# Side-chain replacements in a minibinder against a CENP-V/GFA domain protein

The surface covered by the binder lay across several strands of a CENP-V/GFA domain-containing protein from Pseudomonadota and extended over the loops beside them. It offered a mixture of aromatic and aliphatic side chains, backbone groups and acidic residues.

Target sequence: MAEPITRGYCQCQATAWEFTGAATWQCYCHCDDCRRNCAAPVVAWLGVPLRQFRWTGAAPKTRESSPGVFRHFCADCGSPMGFEADHYAGGMHLYAGSLEHPETFAPTFHVNYQAKLPWLQMNDDLVKYDGTLLHNPEDLSTYD

Starting sequence of the 63-residue helical minibinder: GPEPLRILTKKEHKEAWKEAKEIVEELVEGDDELAEEYKKMTDDQTNYLIFLVAMIILRERAQ

The predicted pose of the binder on its target:
Amino acid sequence: MAEPITRGYCQCQATAWEFTGAATWQCYCHCDDCRRNCAAPVVAWLGVPLRQFRWTGAAPKTRESSPGVFRHFCADCGSPMGFEADHYAGGMHLYAGSLEHPETFAPTFHVNYQAKLPWLQMNDDLVKYDGTLLHNPEDLSTYD
Amino acid sequence: GPEPLRILTKKEHKEAWKEAKEIVEELVEGDDELAEEYKKMTDDQTNYLIFLVAMIILRERAQ
Repeated sequence: MAEPITRGYCQCQATAWEFTGAATWQCYCHCDDCRRNCAAPVVAWLGVPLRQFRWTGAAPKTRESSPGVFRHFCADCGSPMGFEADHYAGGMHLYAGSLEHPETFAPTFHVNYQAKLPWLQMNDDLVKYDGTLLHNPEDLSTYD
Repeated sequence: GPEPLRILTKKEHKEAWKEAKEIVEELVEGDDELAEEYKKMTDDQTNYLIFLVAMIILRERAQ
């Protein structure tokens, strides 16, 4: 049976990707690096197994922004397009803003909630983690 | 039309992490090759694996 295909592309549409099946997780990240990388107060993410993922447009440019952390972006327009890290082995982390259909984004939690900017109003009932995706749930935020 | 997704609670997240830890431990105990690979993993890699299993559990429960 054919699995669903999800597609995304950059601002100029030169760099594009697709993944089959479902994303493993979808969330918001409030950390400083995400804010600076995307010039945004918060970043919406999907995590997808690399086995389900492929680039379908022009090859992105890749920067090793710190040891073992790789950021993929469109060589033409600069849109951030993907994130991989050695400590997140086997996953491609994608930006929901790149989705062909961004209205289908379905986040279920926040990470790095301790870094959320005080002027950003997000009144959802989603679970809030302090710290990264590697967080033990015993460290869940009191902000839920 | 599509059915609304259920918003999962903090309790459900904690339960999913607990279940995920148990599943990973059981798989490792049942497979010598996987056990050897698991021993080589850093804490971050181990936590990411458990996180992924927990997210799969939560995704199933949200439907």

All structures and binding changes described here were computed for each variant, and none was measured. The binder met the target with its first and third helices. Each mutant was made from, and compared with, the best design so far, called the parent sequence.

## Leu8Gly and Tyr48Phe

When Leu8Gly and Tyr48Phe were made in the binder, predicted binding fell sharply, and the mutant could not be placed reliably on the target. Tyr48, in helix 3, had packed against target Tyr88 and Leu134 and hydrogen-bonded to target His93. Leu8, in helix 1, had only grazed target Val127. Phenylalanine lacks the tyrosine hydroxyl and glycine tends to destabilize helices, so either replacement could have been responsible.

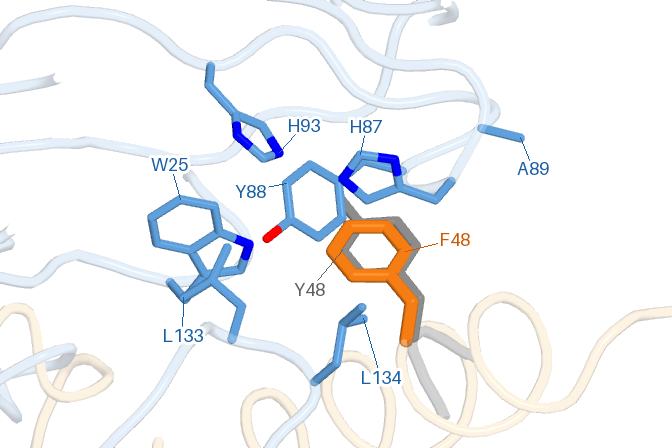
Tyr48Phe laid onto the parent's pose near target Tyr88, His93 and Leu134, with the old side chain gray, the new one orange and target residues blue. Throughout, dashed lines are the polar contacts of just the one model drawn; the discussion ignores those that don't recur across predictions.

## His13Met and Leu52Tyr

The His13Met/Leu52Tyr mutant showed much poorer predicted binding, with no well-defined complex. His13, in helix 1, had rested against target Phe109, Val127 and Tyr129, making a hydrogen bond to Tyr129 that methionine would be unlikely to keep. In helix 3, a bulky tyrosine may have crowded target Thr24, where Leu52 had packed. The two effects could not be separated.

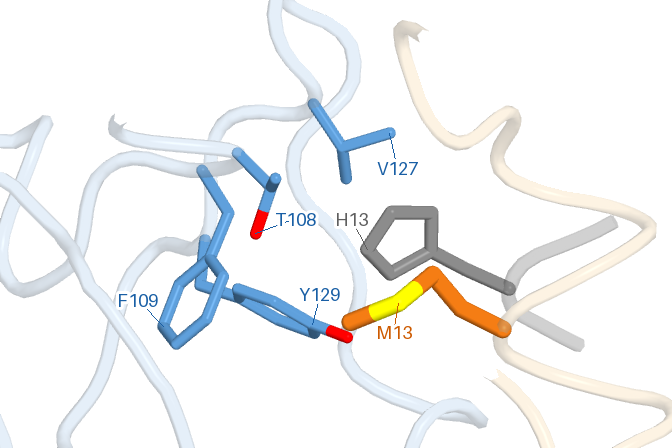
His13Met beside target Phe109, Val127 and Tyr129.

## Lys14Arg and Phe51Val

For Lys14Arg with Phe51Val, modelled binding went down steeply, and the binder's position became uncertain. Lys14, in helix 1, had touched target Leu140, while Phe51, in helix 3, had sat against target Trp25, Phe109 and Leu133. Arginine preserved the charge, whereas valine was probably too short to cover this hydrophobic patch, although neither replacement was tested alone.

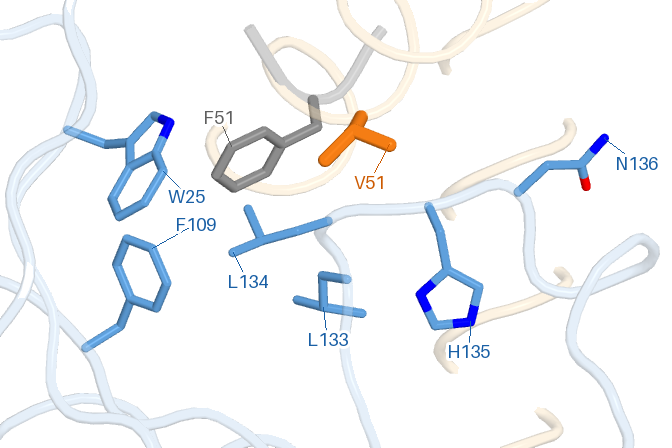
Phe51Val among target Trp25, Phe109 and Leu133.

## Ala54Gln and Arg59Gln

Making Ala54Gln and Arg59Gln in helix 3 raised predicted binding. Ala54 had made no consistent contact, but the longer Gln54 hydrogen-bonded to target Tyr129, which lost its bond to binder Trp17. Arg59 had packed against target Ala22 and bonded to the backbone of target Ala23. Gln59 gave up that packing and bonded to the target backbone at both Ala23 and Thr24.

A glutamine amide can both donate and accept hydrogen bonds, which plausibly suited these polar groups. The gain belonged to the pair, and both replacements entered the parent sequence.

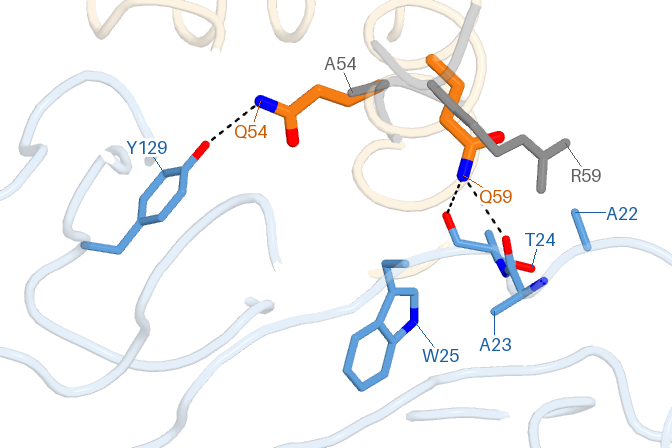
Ala54Gln and Arg59Gln with target Ala22, Ala23, Thr24 and Tyr129.

## Gly1Gln and Leu52Thr

The Gly1Gln/Leu52Thr mutant showed far weaker computed binding and no dependable docking arrangement. Gly1, at the binder's tip, had made no lasting contact, so suspicion fell on the loss of Leu52 against target Thr24. Threonine is shorter, more polar and less favorable in a helix than leucine, but an effect of Gly1Gln was not excluded.

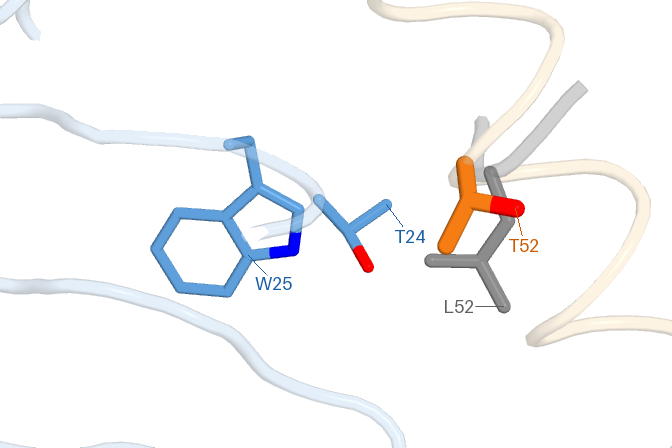
Leu52Thr next to target Thr24 and Trp25.

## Lys10His and Lys18Leu

With Lys10His and Lys18Leu in helix 1, predicted binding went down. Lys10 had formed a salt bridge with target Asp144. His10 instead hydrogen-bonded to that residue and to the backbone of target Leu140, and lay against target Val127, Leu140 and Tyr143. Binder position 18 shifted its packing from target Glu138 to Pro137. Both lysines had been near acidic residues, so the new contacts may not have repaid the lost positive charge.

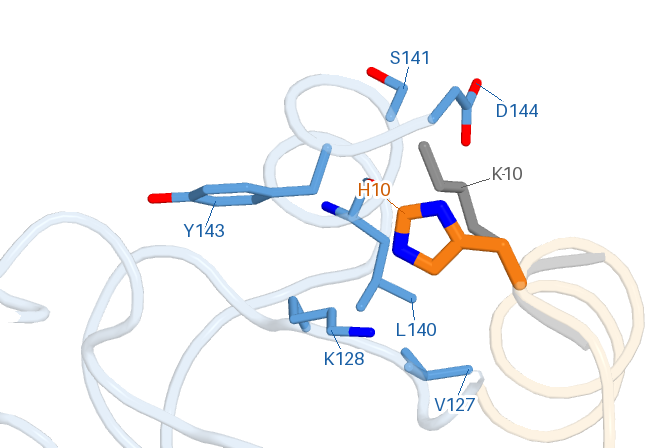
Lys10His near target Val127, Leu140, Tyr143 and Asp144.

## Ile7Lys and Trp17Tyr

When Ile7Lys and Trp17Tyr were made in helix 1, predicted binding stayed about the same. Ile7 had packed against target Asp125 and Leu126; Lys7 kept only Asp125, adding a salt bridge to it. Tyr17 rested on target Pro137 as tryptophan had, suggesting that either ring could serve. Elsewhere, binder Asp44 met target His87 and binder Tyr48 hydrogen-bonded to target Trp25. These changes brought no net advantage, and the parent sequence was retained.

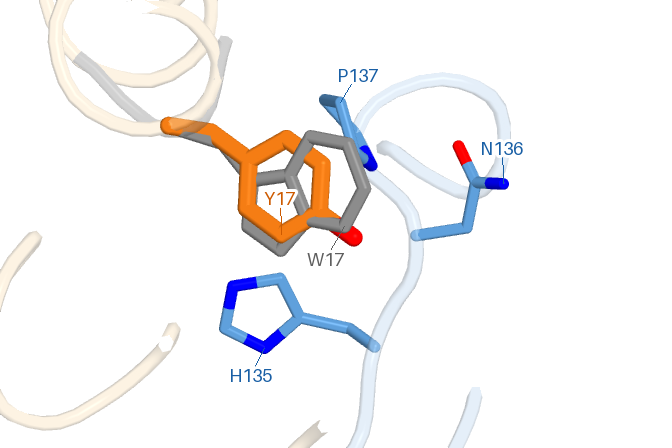
Trp17Tyr beside target His135, Asn136 and Pro137.

## His13Val and Phe51Leu

The His13Val/Phe51Leu mutant showed much poorer modelled binding, and its placement was unresolved. Valine could not reproduce the hydrogen bond from binder His13 to target Tyr129, and leucine lacked the flat ring that binder Phe51 had presented to target Trp25, Phe109 and Leu133. Both original rings had touched target Phe109, so hydrophobic character alone seemed insufficient at one or both positions.

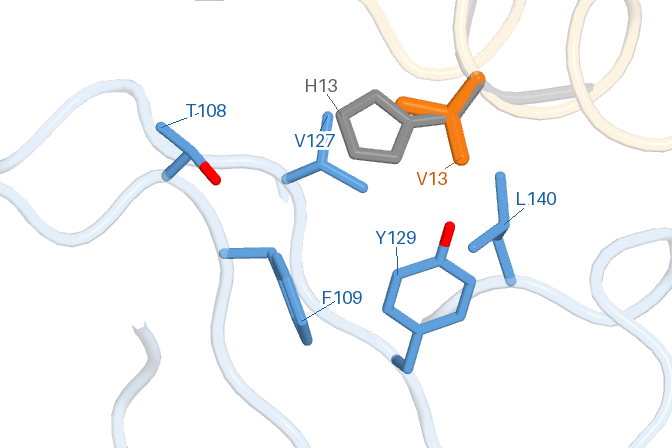
His13Val laid onto the parent's pose near target Phe109, Val127 and Tyr129.

## Leu34Glu

For Leu34Glu, predicted binding went up. Position 34 lay in binder helix 2, and neither leucine nor glutamate made steady contact with the target. New packing appeared elsewhere, between binder Asp44 and target His87 and between binder Tyr48 and target His93. The replacement may have subtly repositioned helix 3, but the contacts did not reveal how. Glu34 was carried forward.

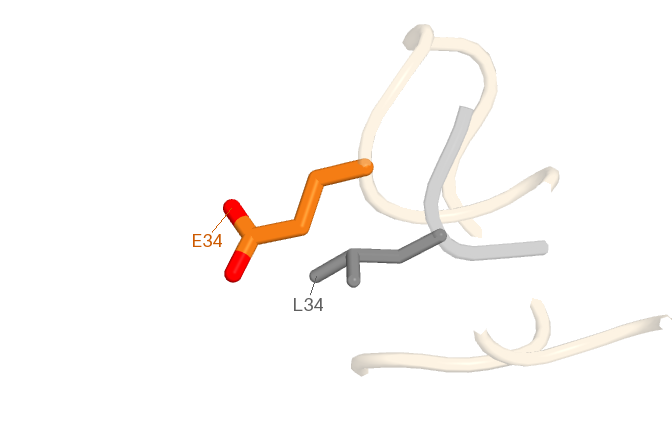
Leu34Glu, with no target residue near enough to be drawn.

## Leu8Gln and Thr9Tyr

Introducing Leu8Gln and Thr9Tyr into helix 1 improved predicted binding. Both original residues had only brushed target Val127. Gln8 made no persistent contact, whereas the large Tyr9 side chain reached target Asp125. Binder Leu5 and Arg6 also settled against that aspartate as binder Ile7 left it, and binder His13 renewed its packing on target Phe109. The start of the helix appeared to fit this loop better, though neither replacement could be credited alone. Both joined the parent sequence.

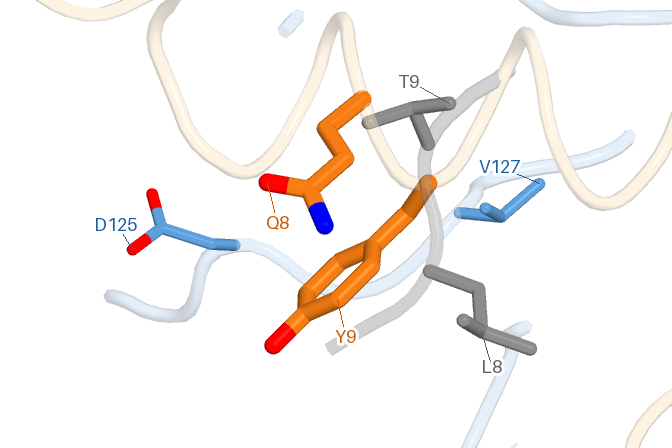
Leu8Gln and Thr9Tyr with target Asp125 and Val127.

## Asp44Leu and Leu52Ile

The Asp44Leu/Leu52Ile mutant showed poorer predicted binding. Both helix 3 positions kept their partners, with Leu44 against target His87 and Leu134 and Ile52 against target Thr24. However, binder Tyr48 lost its packing on target His93 while gaining a hydrogen bond to target Trp25, and binder Gln54 lost a bond it had by then formed with target His135. The altered side chains may therefore have disturbed their neighbors.

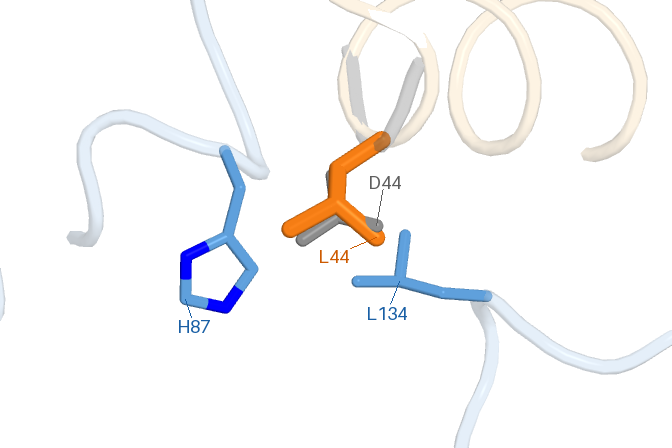
Asp44Leu beside target His87 and Leu134.

## Asp44Trp

With Asp44Trp alone, computed binding dropped sharply, and no credible bound arrangement emerged. The binder's small aspartate had fitted against target His87 and Leu134. Tryptophan removed its charge and added a large ring system for which there was probably too little room.

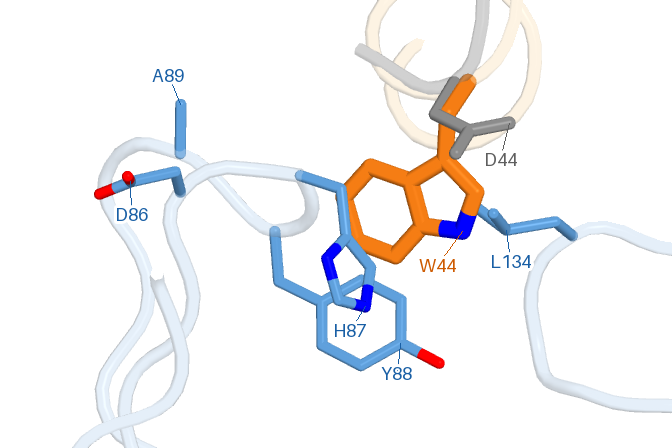
Asp44Trp laid onto the parent's pose near target Asp86, His87, Tyr88 and Leu134.

## Asp44Thr

When Asp44Thr was made, predicted binding declined. Thr44 still touched target His87 but no longer reached target Leu134. Binder Gln45 lost its packing on target His87 and its hydrogen bond to the backbone of target Asp86, and binder Tyr48 stopped packing against target His93. Small size was evidently not enough, so the charge or shape of aspartate probably mattered too.

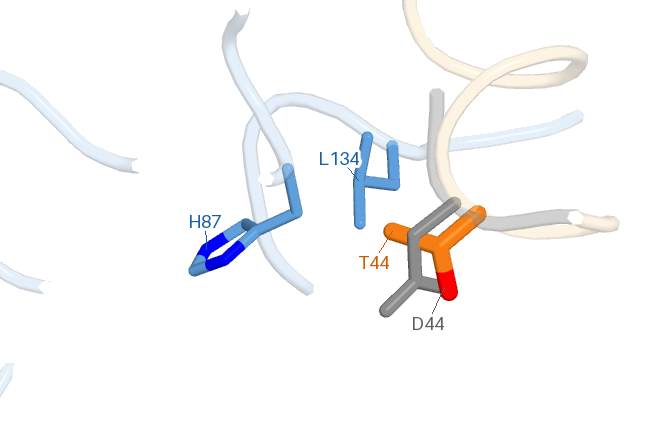
Asp44Thr with target His87 and Leu134.

## Lys14Tyr

The Lys14Tyr mutant showed weaker modelled binding. In this parent sequence Lys14 had lain against target Pro137 and Leu140, whereas Tyr14 met target Leu140 and Ser141. Binder Ile7 gained contact with target Asp144, but hydrogen bonds were lost from binder Lys10 to the backbone of target Ser141 and from binder Gln54 to target His135. The rigid ring may have suited this stretch less well than a flexible lysine.

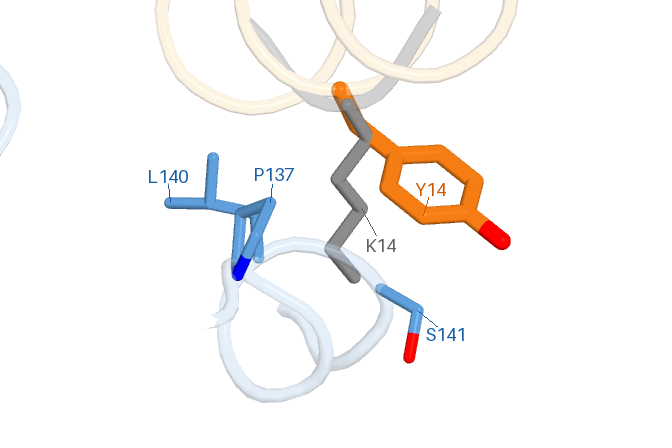
Lys14Tyr near target Pro137, Leu140 and Ser141.

## Phe51Gly

For Phe51Gly, predicted binding fell steeply, leaving the binder without a reliable position. Glycine removed the whole side chain that had packed against target Trp25, Phe109, Leu133 and His135, and may also have loosened helix 3. This single replacement isolated the importance of position 51, which the earlier double mutants had only suggested.

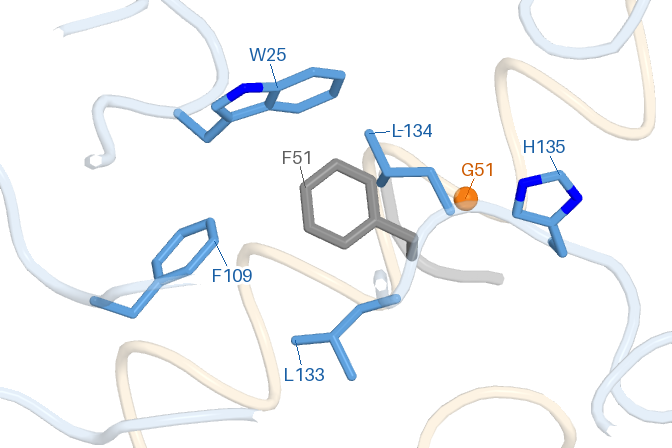
Phe51Gly among target Trp25, Phe109, Leu133 and His135.

## Arg6His and Asp44Arg

Making Arg6His and Asp44Arg greatly reduced predicted binding, and the complex could not be modelled with confidence. Arg6, in helix 1, had packed against target Asp125 and Asp144 and formed a salt bridge with the latter, which a mostly neutral histidine would hardly maintain. Arg44 put a long, positive side chain where aspartate had met target His87 and Leu134. Either could have contributed, and neither was kept.

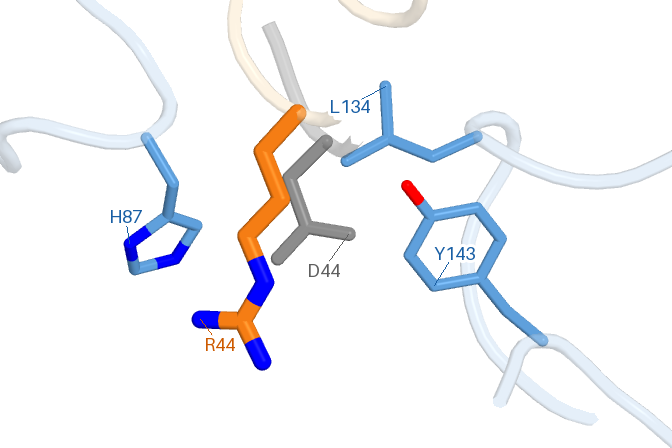
Asp44Arg with target His87, Leu134 and Tyr143.

## The design carrying Leu8Gln, Thr9Tyr, Leu34Glu, Ala54Gln and Arg59Gln

The best design combined these five replacements. Its predicted binding was far better than that of the starting design, and its interface was modelled with confidence.

Final sequence: GPEPLRIQYKKEHKEAWKEAKEIVEELVEGDDEEAEEYKKMTDDQTNYLIFLVQMIILQERAQ

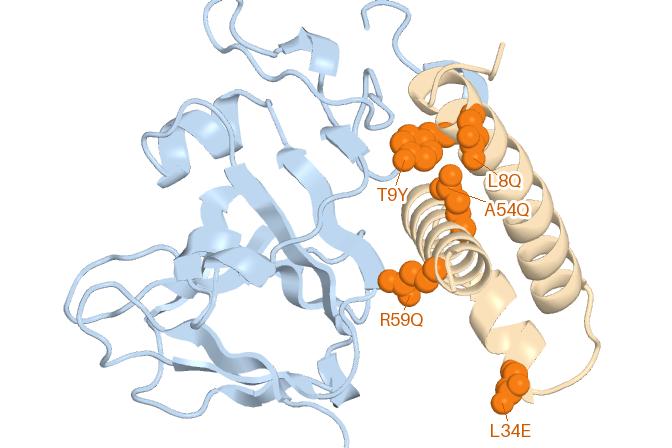
The whole final complex, with the target pale blue, the binder pale orange and side chains that differ from the start as orange spheres.

## What the predictions favored on this target

In binder helix 3, the predictions favored an aromatic Phe51 against target Trp25 and Phe109, accompanied by Met55, which was never varied. They also favored keeping binder Leu52 against target Thr24, and the hydrogen-bonding rings of binder Tyr48 and His13 against target His93 and Tyr129, respectively, although these three were replaced only in double mutants.

Around this center, polar side chains were preferred. Binder Gln54 bonded to target Tyr129 and His135, and binder Gln59 to the target backbone at Ala23 and Thr24. In helix 1, the favored arrangement had positive Arg6 and Lys10 facing target Asp144, Tyr9 on target Asp125, a flexible Lys14 along target Leu140 and an aromatic residue at position 17 on target Pro137. Away from the interface, glutamate was preferred to leucine at binder position 34.

The predictions argued most directly against stripping the side chain from binder Phe51, placing tyrosine at position 14 or replacing Asp44, since every mutant lacking that aspartate fared worse. New contacts did not by themselves improve predicted binding, and the favored designs added them while preserving the aromatic center and the positive charge facing the target's acidic end.